An arginine on a helix of the target stands out at this site, with acidic and hydrophobic side chains of the binder gathered around it. The target is a copper-binding protein from a Hyphomicrobiales bacterium, and the binder is a helical minibinder of 82 residues.

Target sequence: MNRTNAFCAGMFFSVAALTLAAPAYAHHSHANVVEETIELSGTVKEFEWTNPHSWITLDVVNNETGAHQEWLLEARAPAQLLRRGWQRDSLKPGDVVSVTLRPLRSGGPGGLVRLITFPDGSKLQDEQRAPDR

Starting binder: QEDEDLDEEELDEFEEILSEFYQAAQEIEEESDEESSEERKEIMEEKKQQLKGMPNLDKMVRYLQKLAVNDPDMQFVLRLLQ

Computed backbone of the complex, before any changes:
Amino acid sequence: MNRTNAFCAGMFFSVAALTLAAPAYAHHSHANVVEETIELSGTVKEFEWTNPHSWITLDVVNNETGAHQEWLLEARAPAQLLRRGWQRDSLKPGDVVSVTLRPLRSGGPGGLVRLITFPDGSKLQDEQRAPDR
Amino acid sequence: QEDEDLDEEELDEFEEILSEFYQAAQEIEEESDEESSEERKEIMEEKKQQLKGMPNLDKMVRYLQKLAVNDPDMQFVLRLLQ
């Protein structure tokens, strides 16, 4: 019946809550993702080649409803990506890709990138520990 | 046998510390507050010393320099370790 302290009714806007909690600490908290991976397909909206982590904004369409949802995906730092064959221009706005990722525990639209697959079958890896076989 | 035979685990550690060093350097350049800048300089120097203490530093730097063909900022940062 009443709202406690500055959160929106019925749609606990993740923007406000995440803004207060996320900026300084999310950068190192891989504990914020689950271990199992999921696969998404979408269109790259932005690729930020930056430290300490690079970022991919992916536009994902729900196949059943046609609704668009923006996903914010974390990748490794540029030095780590370079060794894995990435370059600053490996992803461009408009690229259609399939992404294997570890999703956020919160269920929000985000996670840690493990693999990018392009339509021609080429791949970019961002695995942290286990090499592929 | 190859001379560039670098340990994957050692490379992962190098790259992680390097990204922290790089981040500290960027934050100093963006921040004009002297007190905060001084704190970040301490972090940057700490990470630089960690990197310089690693075995095979020169090989790892040269290796990343070869990979960073389109990244002049990374080239500059790697030169700071030489």
């Amino acid at each position: 019946m009443n709202r406690t302290n500055a959160f929106c009714a019925g749609m606990f806007f993740s923007v406000a809550a995440l803004t207060l909690a996320a900026p300084a600490y999310a950068h190192h908290s891989h504990a914020n993702v689950v271990e199992e991976t999921i696969e998404l397909s979408g269109t790259v909206k932005e690729f930020e080649w930056t430290n300490p982590h690079s970022w991919i904004t992916l536009d994902v369409v729900n196949n059943e409803t046609g609704a668009h949802q923006e996903w914010l995906l974390e990748a490794r730092a540029p030095a780590q990506l370079l060794r894995r064959g990435w370059q600053r221009d490996s992803l461009k706005p408009g690229d259609v890709v399939s992404v294997t990722l570890r999703p956020l525990r919160s269920g929000g639209p985000g996670g840690l990138v493990r693999l990018i697959t392009f339509p021609d079958g080429s791949k970019l890896q961002d695995e942290q520990r286990a090499p592929d076989r | 046998q190859e001379d560039e035979d670098l340990d994957e685990e050692e490379l992962d550690e190098f790259e992680e510390i390097l990204s922290e060093f790089y981040q500290a350097a960027q934050e100093i350049e963006e921040e004009s507050d002297e007190e905060s800048s001084e704190e970040r300089k301490e972090i940057m120097e700490e990470k630089k010393q960690q990197l310089k203490g690693m075995p095979n530093l020169d090989k790892m730097v040269r290796y990343l320099q070869k990979l960073a063909v389109n990244d002049p900022d990374m080239q500059f940062v790697l030169r700071l370790l030489q």

Every structure and outcome here is a computed prediction, untested by experiment.

The arginine is target R83, which meets helices 1 and 3 of the binder. Target P78, A79 and L82 offer a nonpolar surface nearby, while target N51 and P52 lie in a loop beside a later stretch of helix 1. All swaps are in the binder, and each step is made from and compared with the best design so far, called the reference.

Step 1 is D12Y+S19T+M74L. On helix 1, D12 forms a salt bridge with target R83, and S19 grazes target N51, P52 and A77. On helix 4, M74 rests against target P78 and A79. The variant is predicted to bind far worse and cannot be placed reliably on the target. Removing an acid beside the arginine may contribute, but the three swaps cannot be separated.

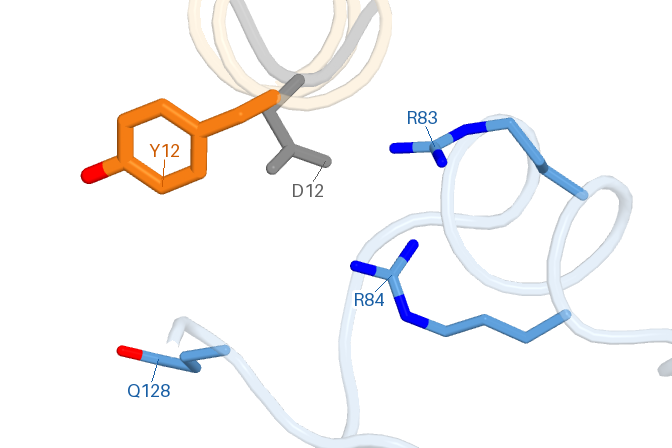
D12Y laid onto the reference pose near target R83, R84 and Q128, with the old side chain gray, the new one orange and target residues blue. In every panel, a dashed line is a polar contact in that particular model; only those that persist from model to model count as bonds in the text.

Step 2, L11I+D12S+Y22E, stays on helix 1, where L11 lies against target R83, D12 pairs with its charge, and Y22 leans on target N51. The result is a large predicted loss, with no dependable pose. Disturbing both packing and charge around the arginine is one possible cause.

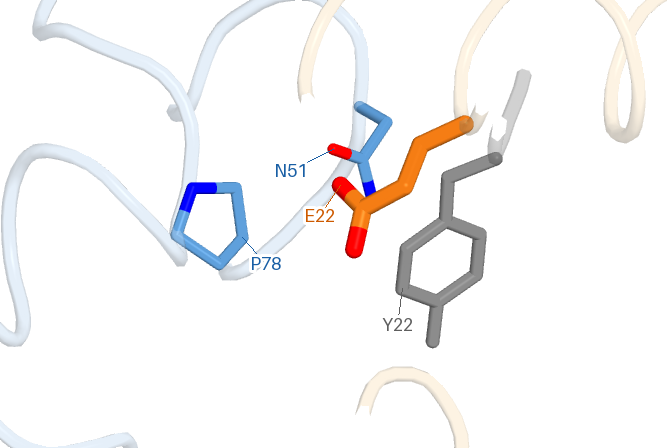
Y22E laid onto the reference pose, with target N51 and P78.

Step 3 makes the single swap Q23S, at a helix 1 position that touches target P52. It scores about level with the reference, which stays. Serine only brushes target N51 and P52, suggesting that the glutamine's contact adds little.

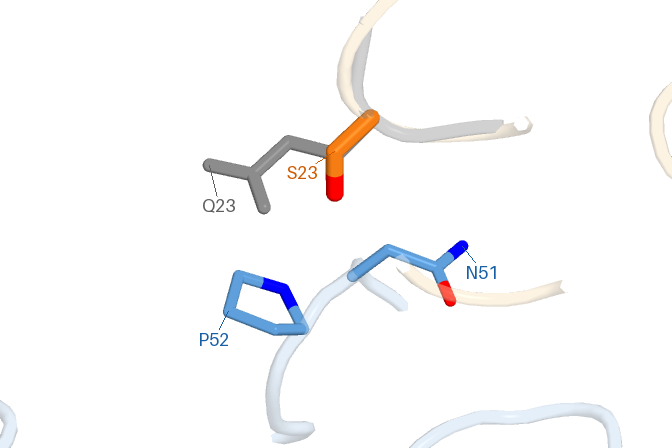
Q23S beside target N51 and P52, with the old binder laid onto the new pose.

In step 4, L11D+E20L+L64S, the old L11 contacts target R83, E20 has no lasting partner on the target, and L64 on helix 3 covers target A79. This design scores far below the reference, and its placement is uncertain. Two interface leucines become small polar residues, so lost nonpolar packing is a plausible reason, even with a new acid near the arginine.

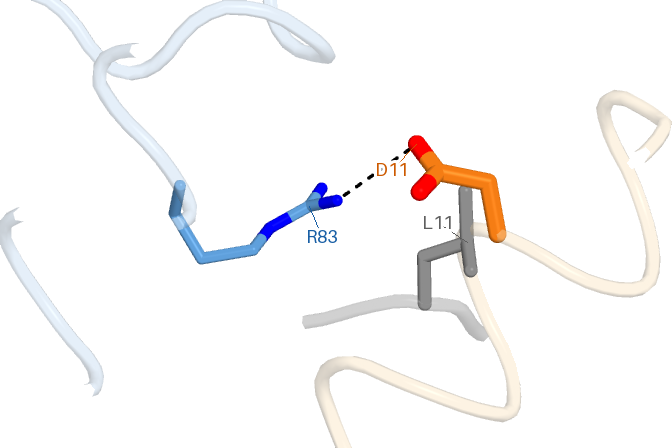
L11D with target R83.

Step 5 is L67V. This helix 3 leucine sits against target L82 and R83 and makes a backbone hydrogen bond to target Q87. Predicted binding is worse, and no clear pose emerges. Valine is also hydrophobic, but it is shorter and less suited to a helix, so reach or local backbone shape probably matters here.

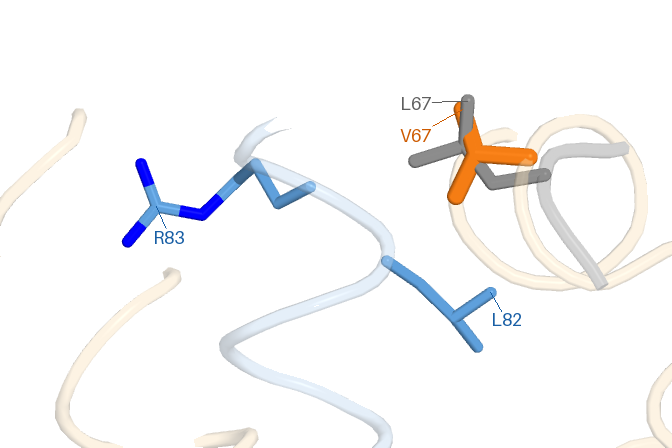
L67V laid onto the reference pose, with target L82 and R83.

Step 6 combines Y22Q+Q23M+M74T. Beforehand, Y22 touches target N51, Q23 target P52, and M74 target P78 and A79. The prediction is essentially unchanged, and the swaps are not kept. Q22 retains its packing and adds a hydrogen bond to target N51, M23 stays on target P52, and T74 scarcely reaches target P78. Binder D71 also gains packing against target W49, so small gains and losses may cancel.

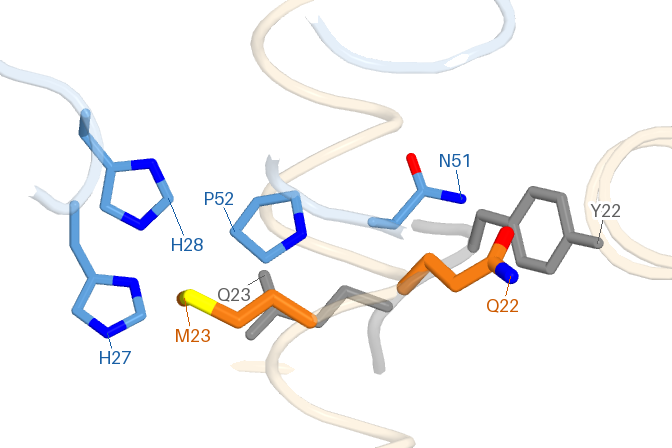
Y22Q+Q23M with target H27, H28, N51 and P52.

Step 7, D12E+E20I+V69K, lengthens the acid paired with target R83, replaces a glutamate without steady target contact, and changes a loop valine that skims target Q87. A large predicted loss follows. There is no trustworthy pose to explain it, though a lysine near the target's arginines could be repelled.

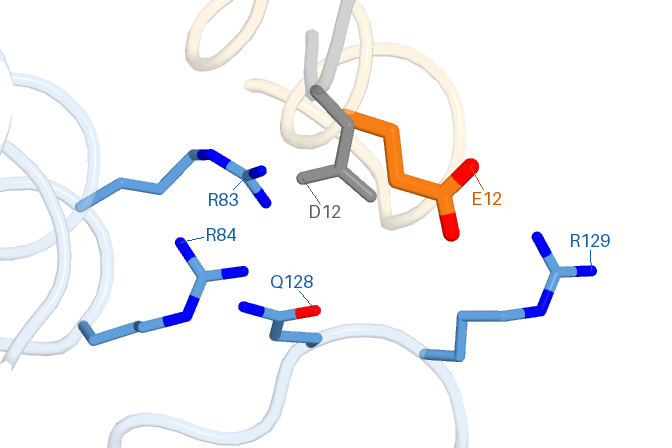
D12E laid onto the reference pose, with target R83, R84, Q128 and R129.

Step 8 is S19G, which removes the side chain grazing target N51, P52 and A77. It scores about the same and is set aside. The pose shifts, leaving glycine in faint contact with target N51 and P52. The serine hydroxyl appears dispensable.

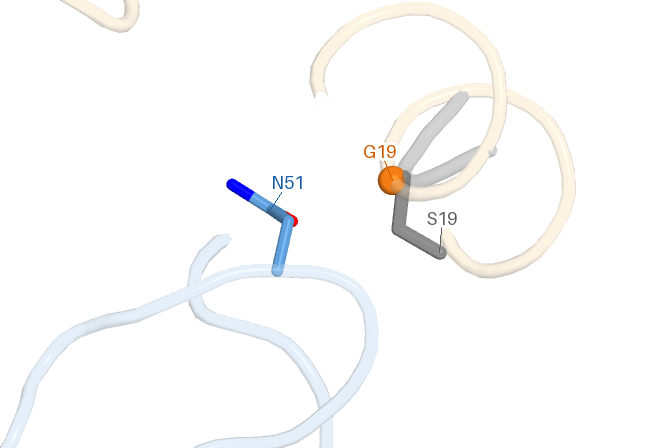
S19G near target N51, with the old binder laid onto the new pose.

Step 9 tries S19A on the same serine, with its light contacts to target N51, P52 and A77. This design is predicted to bind better and becomes the reference. A19 now packs against target N51 and P52. Alanine likely offers a compact nonpolar contact, and it favors a helix more than serine or glycine does.

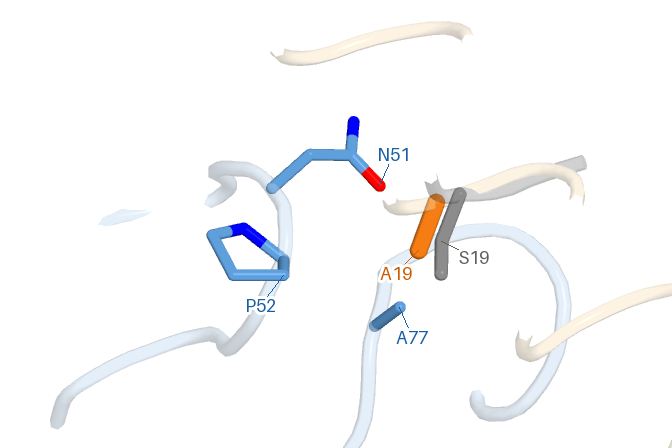
S19A with target N51, P52 and A77.

Step 10 is D33S+Y63F+N70G. Loop residue D33 makes no steady target contact, Y63 on helix 3 lies against target R83, and loop residue N70 just reaches target R88. The variant scores far below the reference and lacks a reliable pose. The missing tyrosine hydroxyl or a loop loosened by glycine could be responsible, but neither is tested alone.

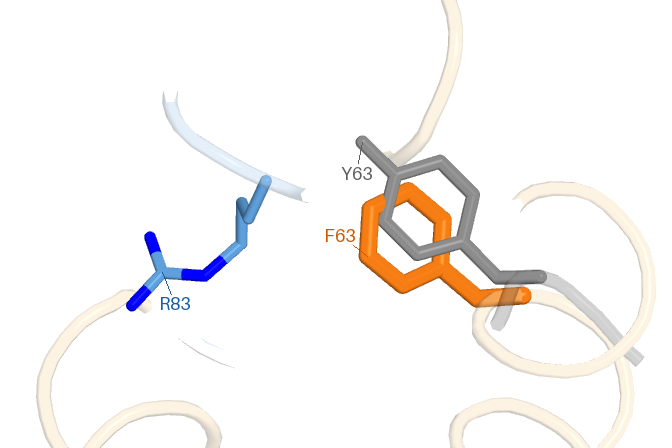
Y63F with target R83.

Step 11 makes D12E+F21L+Q23H along helix 1. D12 bridges to target R83, F21 has no persistent target contact, and Q23 touches target P52. Binding is predicted to be much worse. In a shifted pose, E12 lies against target Q128 without the salt bridge, H23 only grazes target N51, and L21 still has no steady partner. The lost bridge may matter, as may altered packing within the binder at position 21.

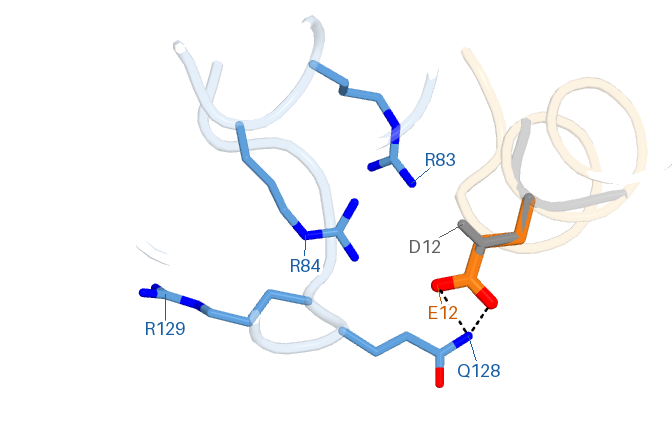
D12E with target R83, R84, Q128 and R129, the old binder laid onto the new pose.

In step 12, Y22W+A68L+M74A, the outgoing Y22 contacts target N51, loop residue A68 brushes target L82, and M74 covers target P78 and A79. The outcome is a predicted loss. W22 stays on target N51 and L68 reaches target A79, but A74 loses contact and the binder moves. Although D12 gains a backbone hydrogen bond to target Q80, L64 leaves target A79, and D71 loses its hydrogen bond to target W49 and its salt bridge to target R88. These losses probably outweigh the additions.

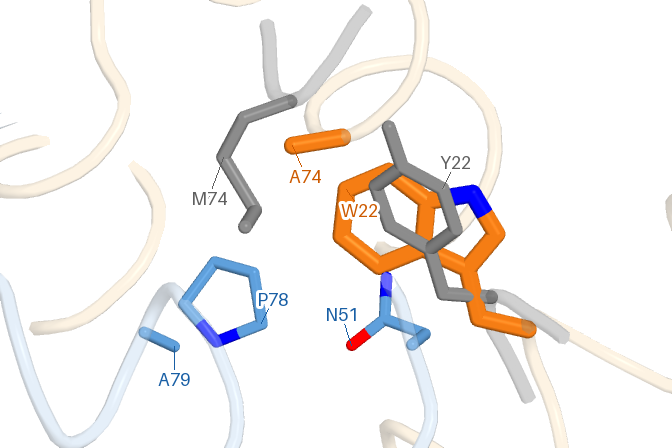
Y22W+M74A with target N51, P78 and A79.

Step 13, L11M+A19S+L64Y, changes residues that sit against target R83, target N51 and P52, and target A79, respectively. It scores on a par with the reference, so A19 stays. M11 preserves the packing on the arginine, S19 hydrogen bonds to target N51, and Y64 makes only glancing contact with target A79 and R83. Given step 9, the new hydrogen bond or the companion swaps may compensate for giving up alanine.

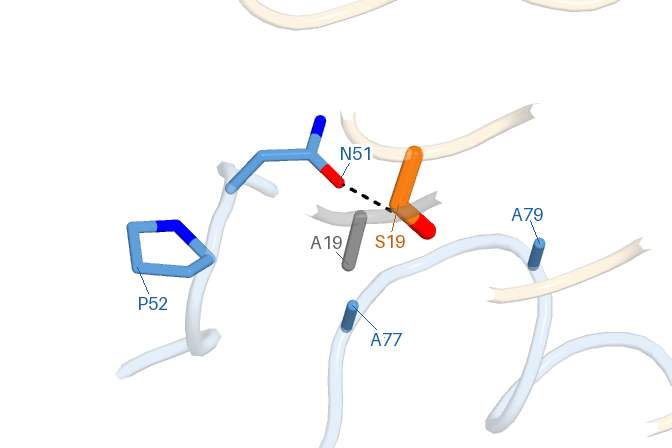
A19S with target N51, P52, A77 and A79.

Step 14 is E8L+L18K+N70D. On helix 1, E8 forms a salt bridge with target R83 and L18 lightly touches target A79, while N70 skims target R88. The design is predicted to bind far worse, with no settled placement. Removing an acid and adding a lysine plausibly makes helix 1 a poorer match for a positively charged site.

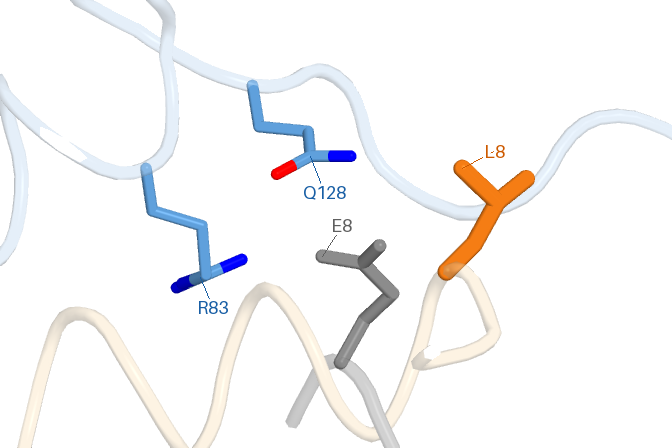
E8L laid onto the reference pose, with target R83 and Q128.

Step 15 brings Y22V+Q23H+E31S. Y22 rests on target N51 and Q23 on target P52, while loop residue E31 has no steady target contact. This is a large predicted gain, and all three swaps enter the reference. The pose shifts, with V22 still on target N51 and H23 against both target N51 and P52. S31 remains unengaged, and L64 loosens from target A79. A smaller residue at 22 may let histidine settle against the target loop, which it hardly does beside tyrosine in step 11, but no swap can take sole credit.

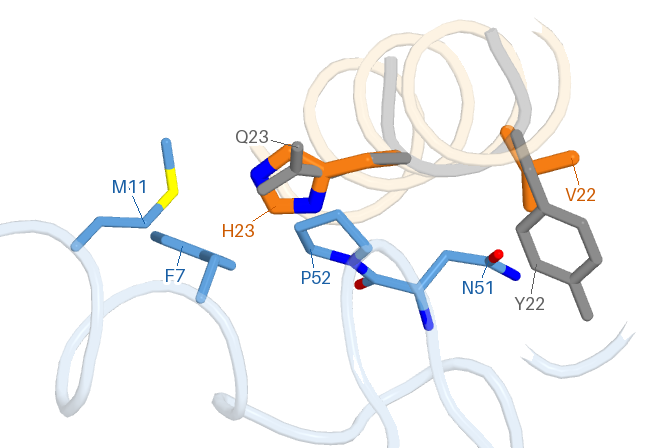
Y22V+Q23H with target F7, M11, N51 and P52, the old binder laid onto the new pose.

Step 16 is D3E+D12E+L64H. Loop residue D3 has no regular target partner, D12 by now bridges to target R83 and R84, and L64 grazes target A79. The variant scores above the reference and replaces it. With another shift in pose, E12 forms salt bridges with target R76, R83 and R84 and touches target Q128. H64 packs against target A79, E3 stays free, and L67 loses its backbone hydrogen bond to target Q87. Glutamate's longer reach may help, but D12E also appears in the large predicted losses of steps 7 and 11, so any benefit seems to depend on the surrounding design.

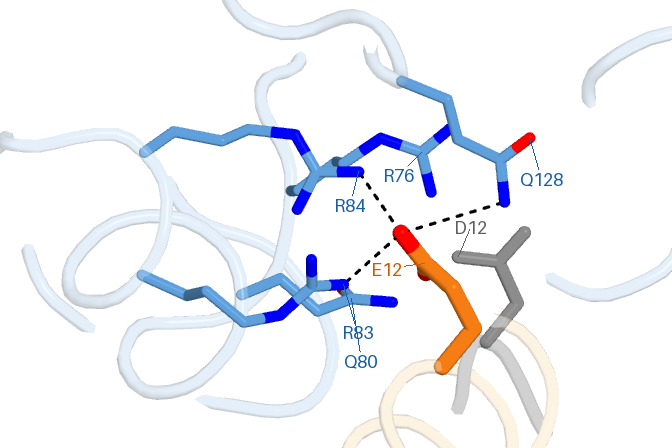
D12E with target R76, Q80, R83, R84 and Q128.

Step 17 makes E15R on helix 1, where the glutamate lies against target A79, Q80 and R83 and pairs with that arginine's charge. The design scores far below the reference, and no convincing pose remains. This lone swap most likely replaces attraction with repulsion, while adding bulk at a closely packed position.

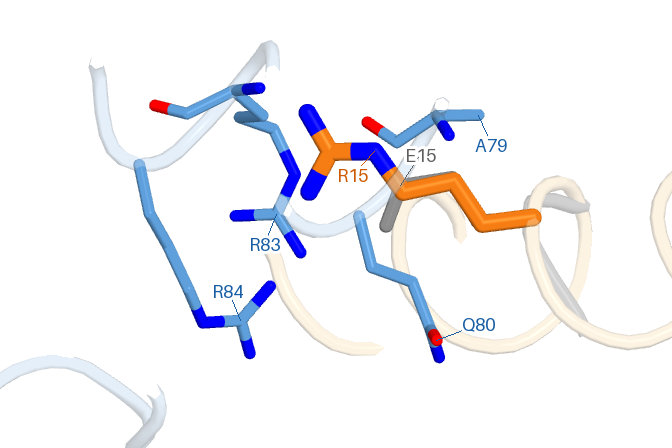
E15R laid onto the reference pose, with target A79, Q80, R83 and R84.

Step 18 is A19L+V22Y+H23Y. In the reference, A19 touches target P52, V22 target N51, and H23 both. Predicted binding is much worse. The binder shifts, with L19 on target A77, Y22 on target N51 and Y23 without steady contact, and E12 loses its bridge to target R76. Together, the larger side chains probably crowd the target loop and displace helix 1.

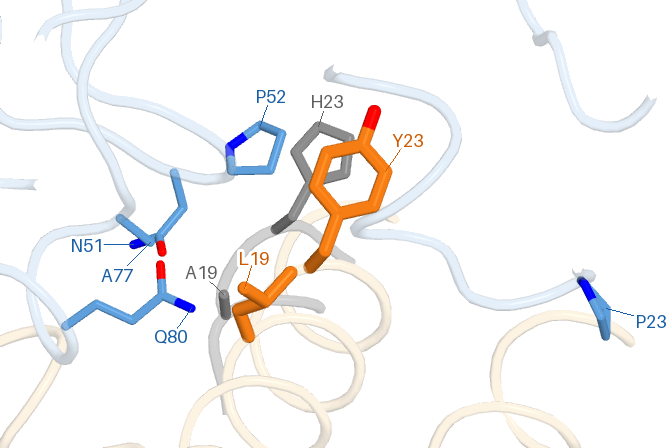
A19L+H23Y with target P23, N51, P52, A77 and Q80.

Step 19, Q1P, changes the binder's first residue, which has no stable contact with the target. The prediction hardly moves, and the reference stands. Proline makes no steady contact either, as expected for a chain end outside the interface.

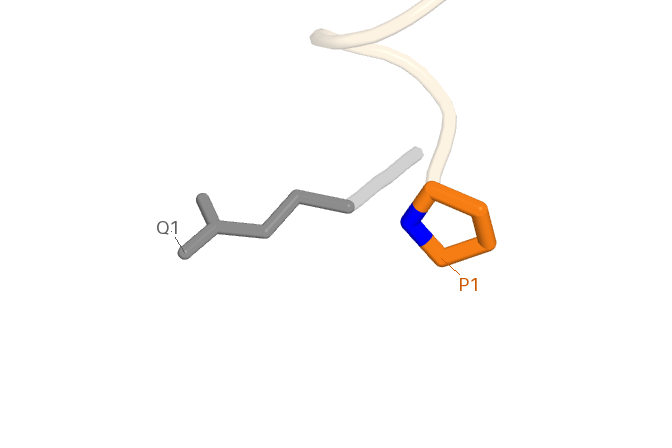
Q1P with the old binder laid onto the new pose and no target residue close enough to draw.

The best design overall comes from step 16 and carries D3E+D12E+S19A+Y22V+Q23H+E31S+L64H. It is predicted to bind far better than the starting binder, and its interface is modelled with confidence.

Final binder: QEEEDLDEEELEEFEEILAEFVHAAQEIEESSDEESSEERKEIMEEKKQQLKGMPNLDKMVRYHQKLAVNDPDMQFVLRLLQ

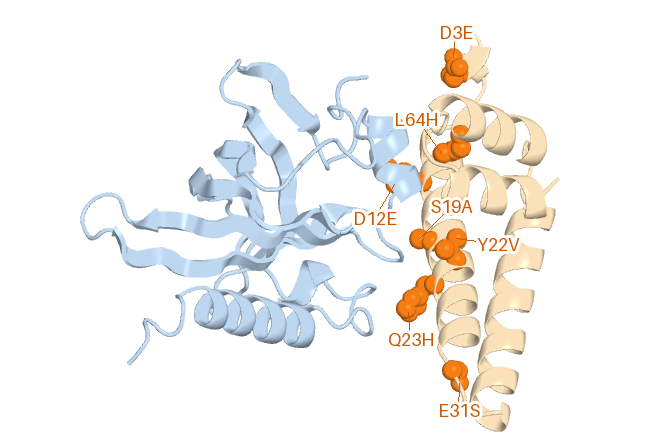
The whole final complex, with the target pale blue, the binder pale orange and side chains that differ from the start as orange spheres.

Against this target, the predictions favor surrounding R83 with both negative charge and packing. Binder E8, E12 and E15 supply the salt bridges, with E12 also reaching target R76 and R84. Binder L11, Y63 and L67 pack against the same central arginine, and methionine appears tolerated at 11. The clearest things to avoid, each shown by a single swap, are reversing the charge at 15 and shortening L67 to valine.

At target N51 and P52, the predictions favor compact side chains on helix 1. Alanine at 19 is supported on its own, while valine at 22 and histidine at 23 are supported as part of a group. Enlarging all three together brings a large predicted loss.

Elsewhere, binder H64 and M74 cover target A79, with M74 extending to target P78 and L82. Binder D71 and D73 pair with target R88, and D71 hydrogen bonds to target W49, although none of these positions is tested alone. The favored binder thus keeps acids facing the target's arginines, side chains long enough to reach its nonpolar patch, and little bulk against its loop.